The binder covers a strongly basic face of an RNA-binding S4 domain-containing protein from Pseudomonadota. Arginines and a lysine project from its helices and loops, around a tryptophan, a histidine and a few alanines. The binder, an acidic 73-residue miniprotein, meets this face with its second and third helices.

Target: MRALSSSAWFAIGVAPLDVLERQRLDKWLWHARVVRARAQAAALVEAGYVRVNGLRQTSPGHPLRIADVLTIRLDGGIRILKITGFAERRGGSTVARALYDDLSDVSGGTGA

Starting design: SLQDIIDFVLELADENGPEFADEALDFLDSLTDEIDYLVELRKGDEEFRRRAIEVQESIGDIMDALPEWLDAQ

Every structure and every change in binding here is computed, and none is measured.

## Step 1: P67→I

Binder P67, in helix 3, has no steady contact with the target. P67→I renders the binder far more potent in predicted binding, and this design becomes the current lead. The isoleucine rests on target G91, and binder R49 gains a salt bridge to target E46. Glycine leaves the loop backbone open to packing, and removing a proline may also steady the helix.

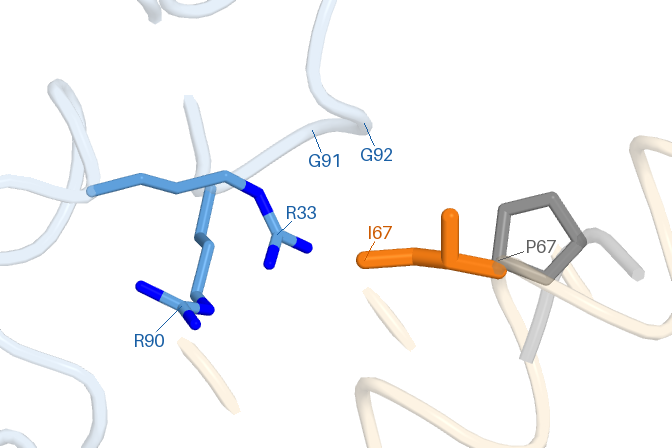
P67→I near target R90, G91 and G92, with the old binder laid onto the new pose (old side chain gray, new orange, target residues blue). Here and below, any dashes link polar atoms that lie close in one sampled model; some don't hold up in repeat predictions, and the text doesn't count them.

## Step 2: L25→F/D29→L

Both helix 2 residues lie against target R89. D29 also pairs with target K27 and hydrogen-bonds to H31 and the R90 backbone. Provided L25→F/D29→L is present, the binder's hold is expected to loosen sharply. No reliable bound arrangement emerges. Lost polar contacts or the ring's bulk could be responsible.

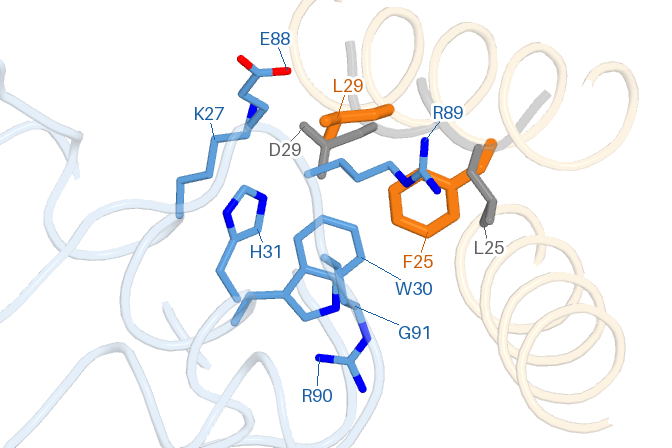
L25→F/D29→L laid onto the earlier pose, near target K27, H31, R89 and R90.

## Step 3: D22→A

Binder D22 holds target R89 through a salt bridge and a backbone hydrogen bond. If D22→A is introduced, the computed verdict is severe impairment. Alanine only grazes R89, and new packing there by binder D26 does not compensate. The carboxylate probably helps pin this arginine.

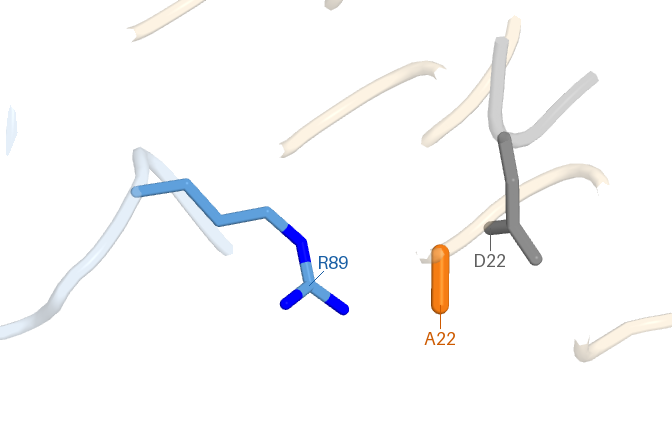
D22→A beside target R89.

## Step 4: D33→L/R49→K

Binder D33 bridges target K27 and R38, while binder R49 pairs with target E46. Think of D33→L/R49→K as a large downgrade to predicted binding. The binder cannot be placed with confidence. Lysine keeps its position's charge, so the lost aspartate is the likelier cause, though neither replacement is isolated.

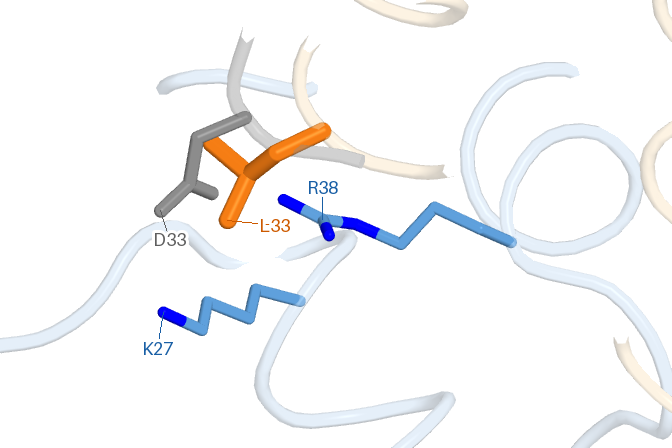
D33→L with target K27 and R38.

## Step 5: M63→Q

Binder M63, in helix 3, leans on target W30. M63→Q renders the modelled binder about as potent as before, and it is not kept. Glutamine just brushes target W30 and R90, while binder D29 loses its salt bridge to target K27 and binder T32 its hydrogen bond to target R38. The methionine's packing seems to contribute little.

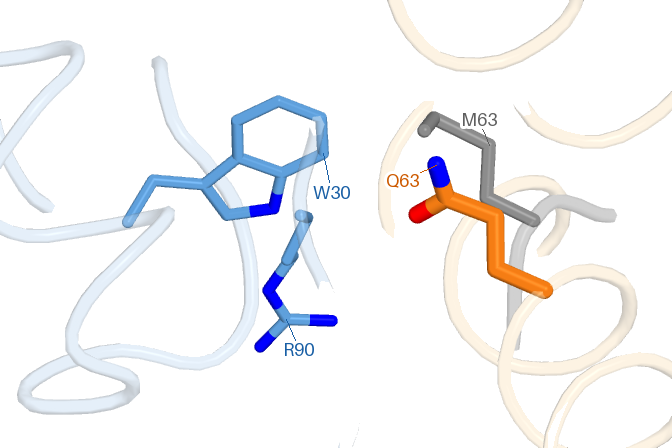
M63→Q beside target W30 and R90.

## Step 6: D29→H

Binder D29 touches target K27, H31, R89 and R90. With D29→H present, the predicted grip holds roughly steady, and the current lead stands. Histidine gives up the salt bridge, keeps the hydrogen bonds to H31 and the R90 backbone, and lies against target W30, R89 and R90. Binder E57 also gains a salt bridge to target R36. Hydrogen bonding may matter more than charge at position 29.

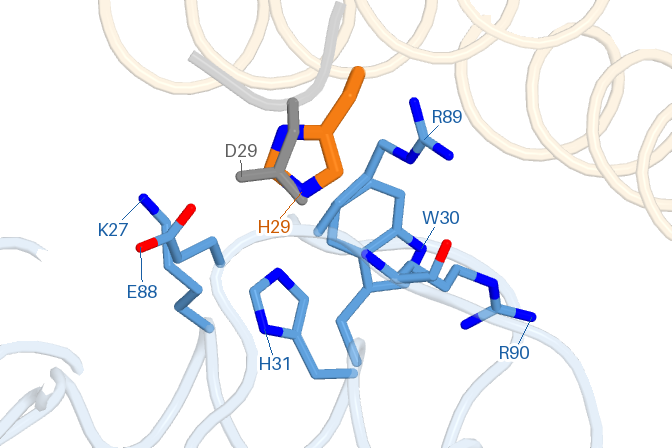
D29→H among target K27, W30, H31, R89 and R90.

## Step 7: I67→E

Binder I67 sits on target G91. If I67→E is introduced, the prediction is a major impairment of binding. No convincing complex forms. Despite the nearby arginines, this spot appears to prefer a nonpolar group, perhaps because a carboxylate would shed water to lie against the loop.

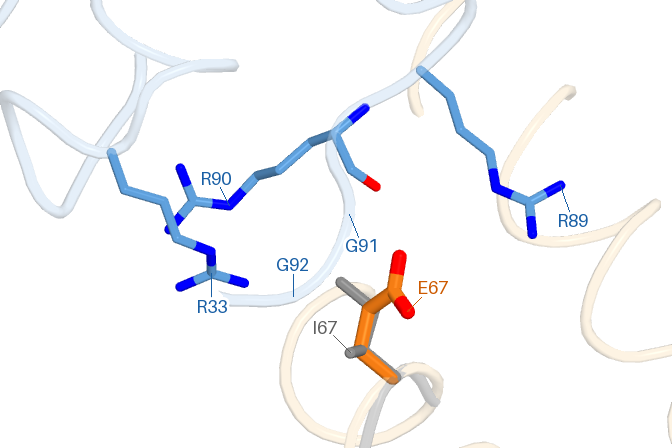
I67→E laid onto the earlier pose, near target R33, R90 and G91.

## Step 8: D33→Q/I67→D

Binder D33 pairs with target K27 and R38, and binder I67 covers target G91. Think of D33→Q/I67→D as a steep downgrade to computed binding. The binder's placement becomes uncertain. One replacement removes a paired charge and the other puts charge at a packing site, so either could be responsible.

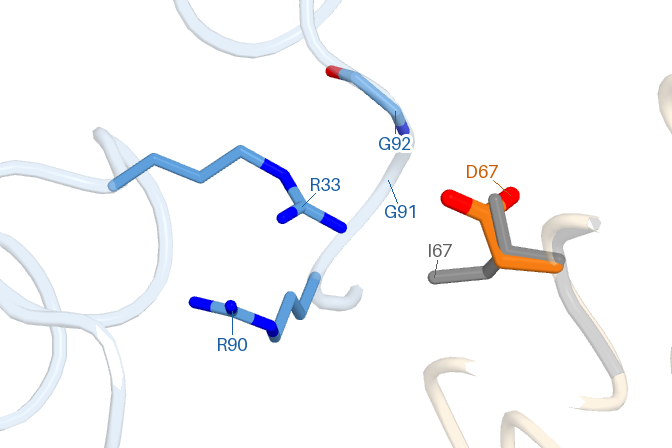
I67→D laid onto the earlier pose, near target R90, G91 and G92.

## Step 9: D33→W

Binder D33, the partner of target K27 and R38, now changes alone. D33→W is predicted to render the binder far less potent. There is no dependable structure to inspect, but an indole cannot form either salt bridge and may crowd the site.

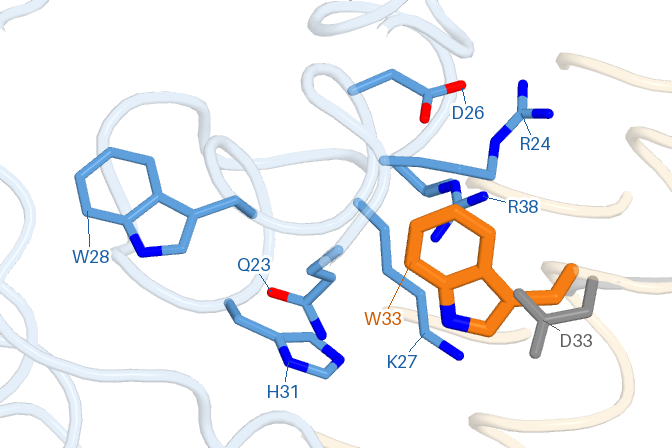
D33→W laid onto the earlier pose, near target K27, H31 and R38.

## Step 10: D22→Q/D64→Y

Binder D22 pairs with target R89, and binder D64 with target R33 and R90. Provided D22→Q/D64→Y is present, the modelled hold loosens greatly. No binding mode is trustworthy. Removing salt bridges from both helices is a plausible cause, with each replacement's share unknown.

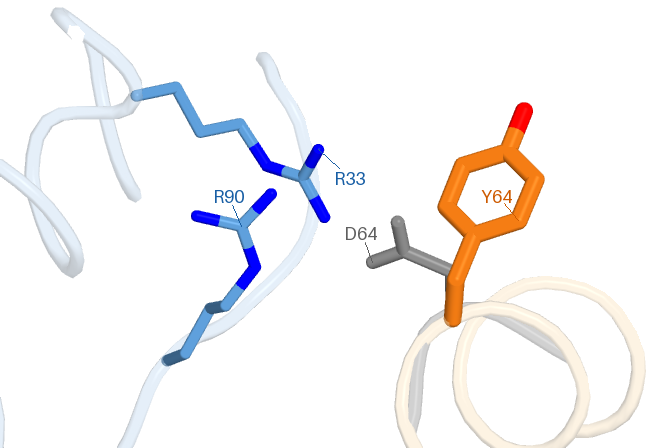
D64→Y laid onto the earlier pose, near target R33 and R90.

## Step 11: D29→L

Binder D29 pairs with target K27 and hydrogen-bonds to H31 and the R90 backbone. If D29→L is introduced alone, the computed verdict is severe impairment. The complex is poorly defined, so this replacement could account for step 2 without the phenylalanine. Unlike histidine, leucine would presumably leave those hydrogen-bond partners unsatisfied.

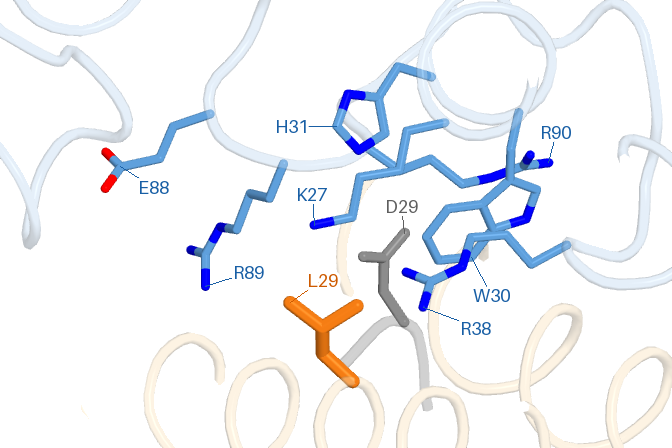
D29→L among target K27, H31, R89 and R90.

## Step 12: L25→E

Binder L25 lies along target R89. Think of L25→E as a major downgrade to expected binding. The binder finds no convincing seat. An acid beside arginine looks attractive, but binder D22 and D26 are already close by, and another may add repulsion while removing nonpolar support.

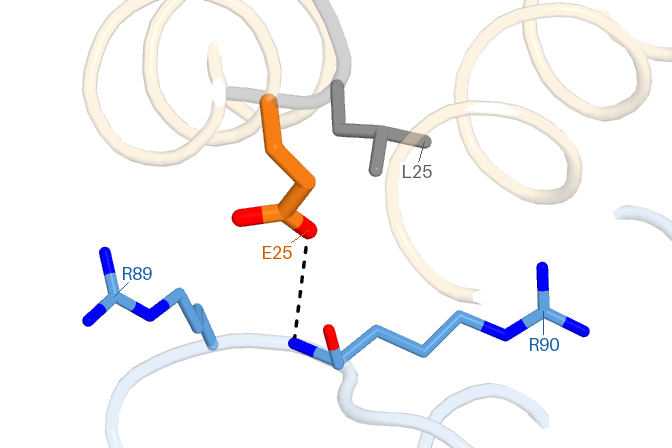
L25→E laid onto the earlier pose, near target R89 and R90.

## Step 13: D22→W/E40→S

Binder D22 grips target R89, whereas binder E40 only skims target R24. D22→W/E40→S renders the binder much less potent in the prediction. Tryptophan settles against R89, and serine makes no lasting contact. As with alanine, the missing salt bridge at position 22 is the likely cause, although E40→S may contribute.

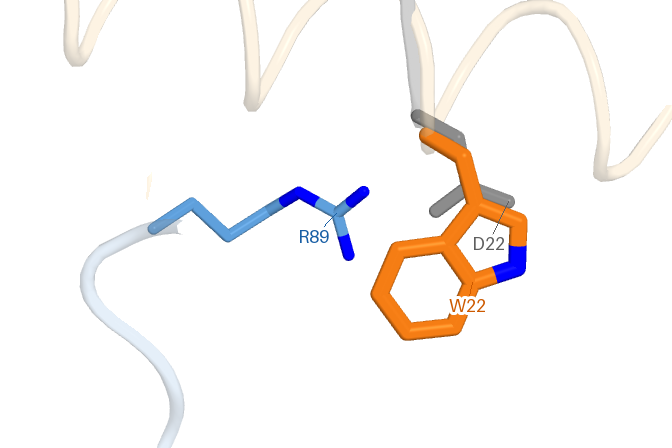
D22→W beside target R89.

## Step 14: T32→V/M63→Q

Binder T32 contacts target W30 and R38, hydrogen-bonding to the latter, and binder M63 also rests on W30. With T32→V/M63→Q present, the predicted hold tightens, and both replacements enter the current lead. Valine keeps both packing contacts, while glutamine hardly reaches target W30 and R90. Binder E57 gains a salt bridge to target R36, and binder D29 loses its bridge to target K27.

Since M63→Q alone is about neutral, valine probably supplies the gain, at least in this pairing. It has threonine's shape with a methyl for the hydroxyl, which may better suit the tryptophan ring.

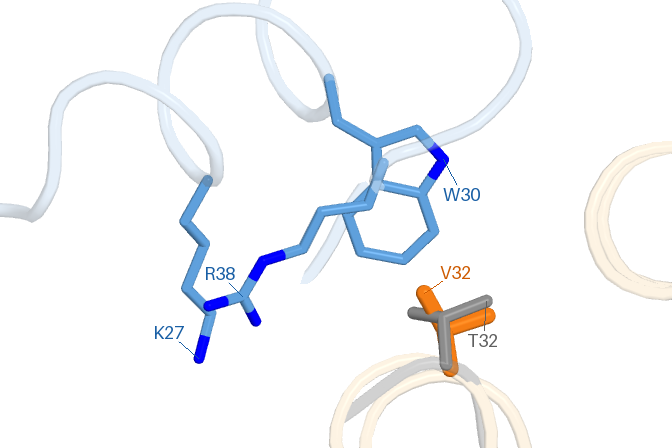
T32→V with target K27, W30 and R38.

## Step 15: D33→R/Q56→N

Binder D33 bridges target K27 and R38. Binder Q56, in helix 3, touches target A37 and hydrogen-bonds to the backbone of R38 and A39. If D33→R/Q56→N is introduced, the modelled verdict is heavy impairment. No credible complex remains. Arginine would face two positive charges, and asparagine may be too short to reach the backbone.

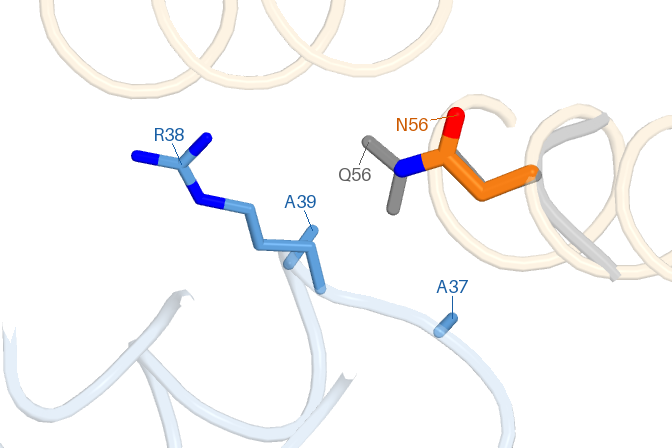
Q56→N laid onto the earlier pose, near target A37, R38 and A39.

## Step 16: E57→Q

Binder E57 lies against target R36 and forms a salt bridge with it. Think of E57→Q as a downgrade to predicted binding. Glutamine lets go of R36 and only grazes target A37 and Q40. With size nearly unchanged, the charge is probably what counts.

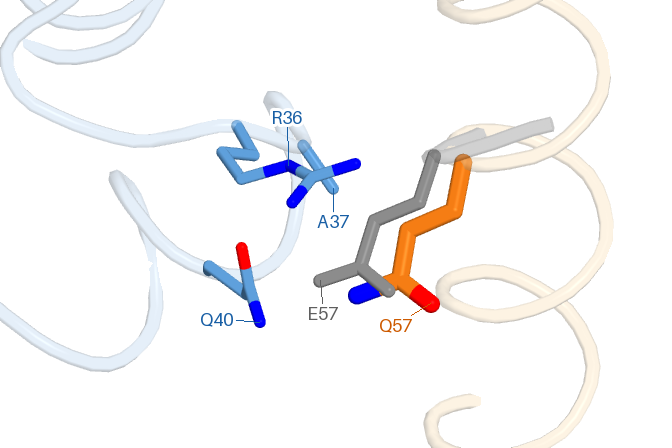
E57→Q with target R36, A37 and Q40.

## Step 17: D29→Q/V32→L

Binder D29 hydrogen-bonds to target H31 and the R90 backbone, and binder V32 sits against target W30 and R38. D29→Q/V32→L is expected to render the binder far less potent. Its position on the target is unresolved. Both side chains grow, so crowding near W30 is possible, but neither can be singled out.

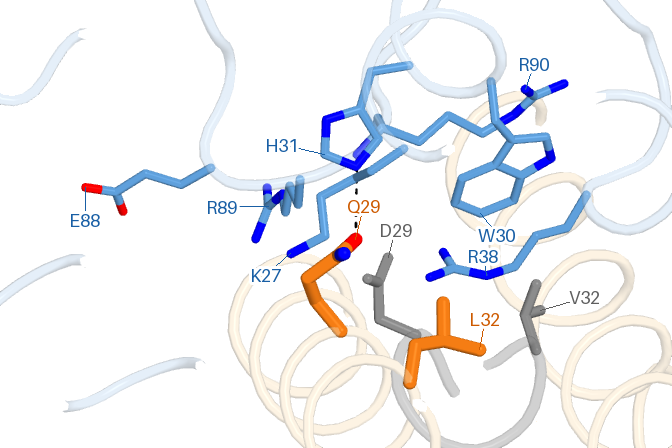
D29→Q/V32→L among target W30, H31, R38 and R90.

## Step 18: Q56→V

Binder Q56 touches target A37 and bonds to the backbone of R38 and A39. Provided Q56→V is present, the computed hold loosens drastically. Valine still meets A37 but makes neither hydrogen bond, which suggests that those bonds are this position's main contribution.

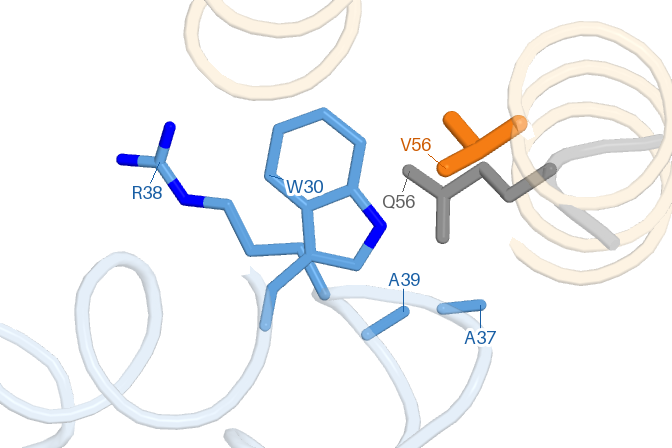
Q56→V with target A37, R38 and A39.

## Step 19: Q56→E

Binder Q56 again starts with its hydrogen bonds to the target backbone at R38 and A39. If Q56→E is introduced, the predicted verdict is improvement, and it joins the current lead. Glutamate keeps both bonds and packs against target R38 as well as A37. Binder D29 regains its salt bridge to target K27, while binder D36 and Q63 settle against target A39 and R90, respectively. A carboxylate of the same reach probably accepts backbone hydrogen bonds more strongly, especially in such basic surroundings.

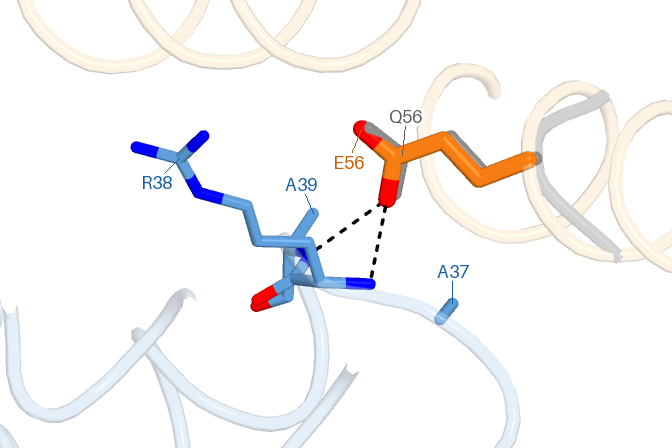
Q56→E with target A37, R38 and A39.

## The resulting design

The best design carries T32→V/Q56→E/M63→Q/P67→I and is predicted to bind far better than the start, with a confidently modelled interface.

Final sequence: SLQDIIDFVLELADENGPEFADEALDFLDSLVDEIDYLVELRKGDEEFRRRAIEVEESIGDIQDALIEWLDAQ

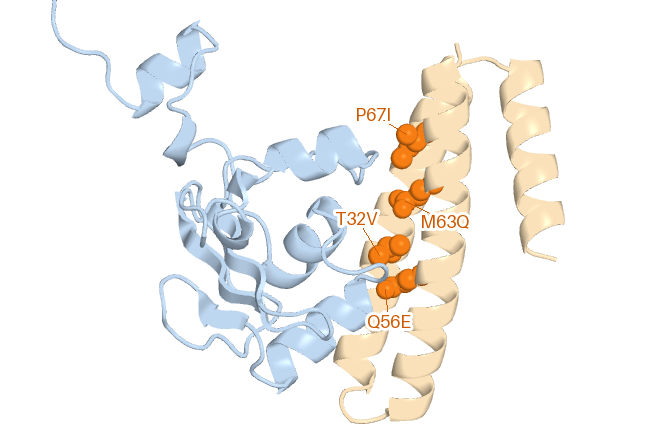
The final complex, with the target pale blue, the binder pale orange and the side chains that differ from the start as orange spheres.

## What this target wants

The predictions favor acids placed against particular basic residues: binder D22 at target R89, binder D33 between target K27 and R38, and binder E57 at target R36. They also favor hydrogen bonds to the target backbone, from glutamate at binder position 56 and from aspartate or histidine at 29.

Nonpolar side chains are favored at three binder positions: leucine 25 along target R89, valine 32 against target W30 and R38, and isoleucine 67 on target G91 and G92. Binder position 63 accepts methionine or glutamine.

They disfavor removing the paired acids, putting aliphatic side chains at 29 or 56, and enlarging 29 and 32 together. Basic as this surface is, they also disfavor acids at 25 and 67, where nonpolar packing appears to matter more than extra charge.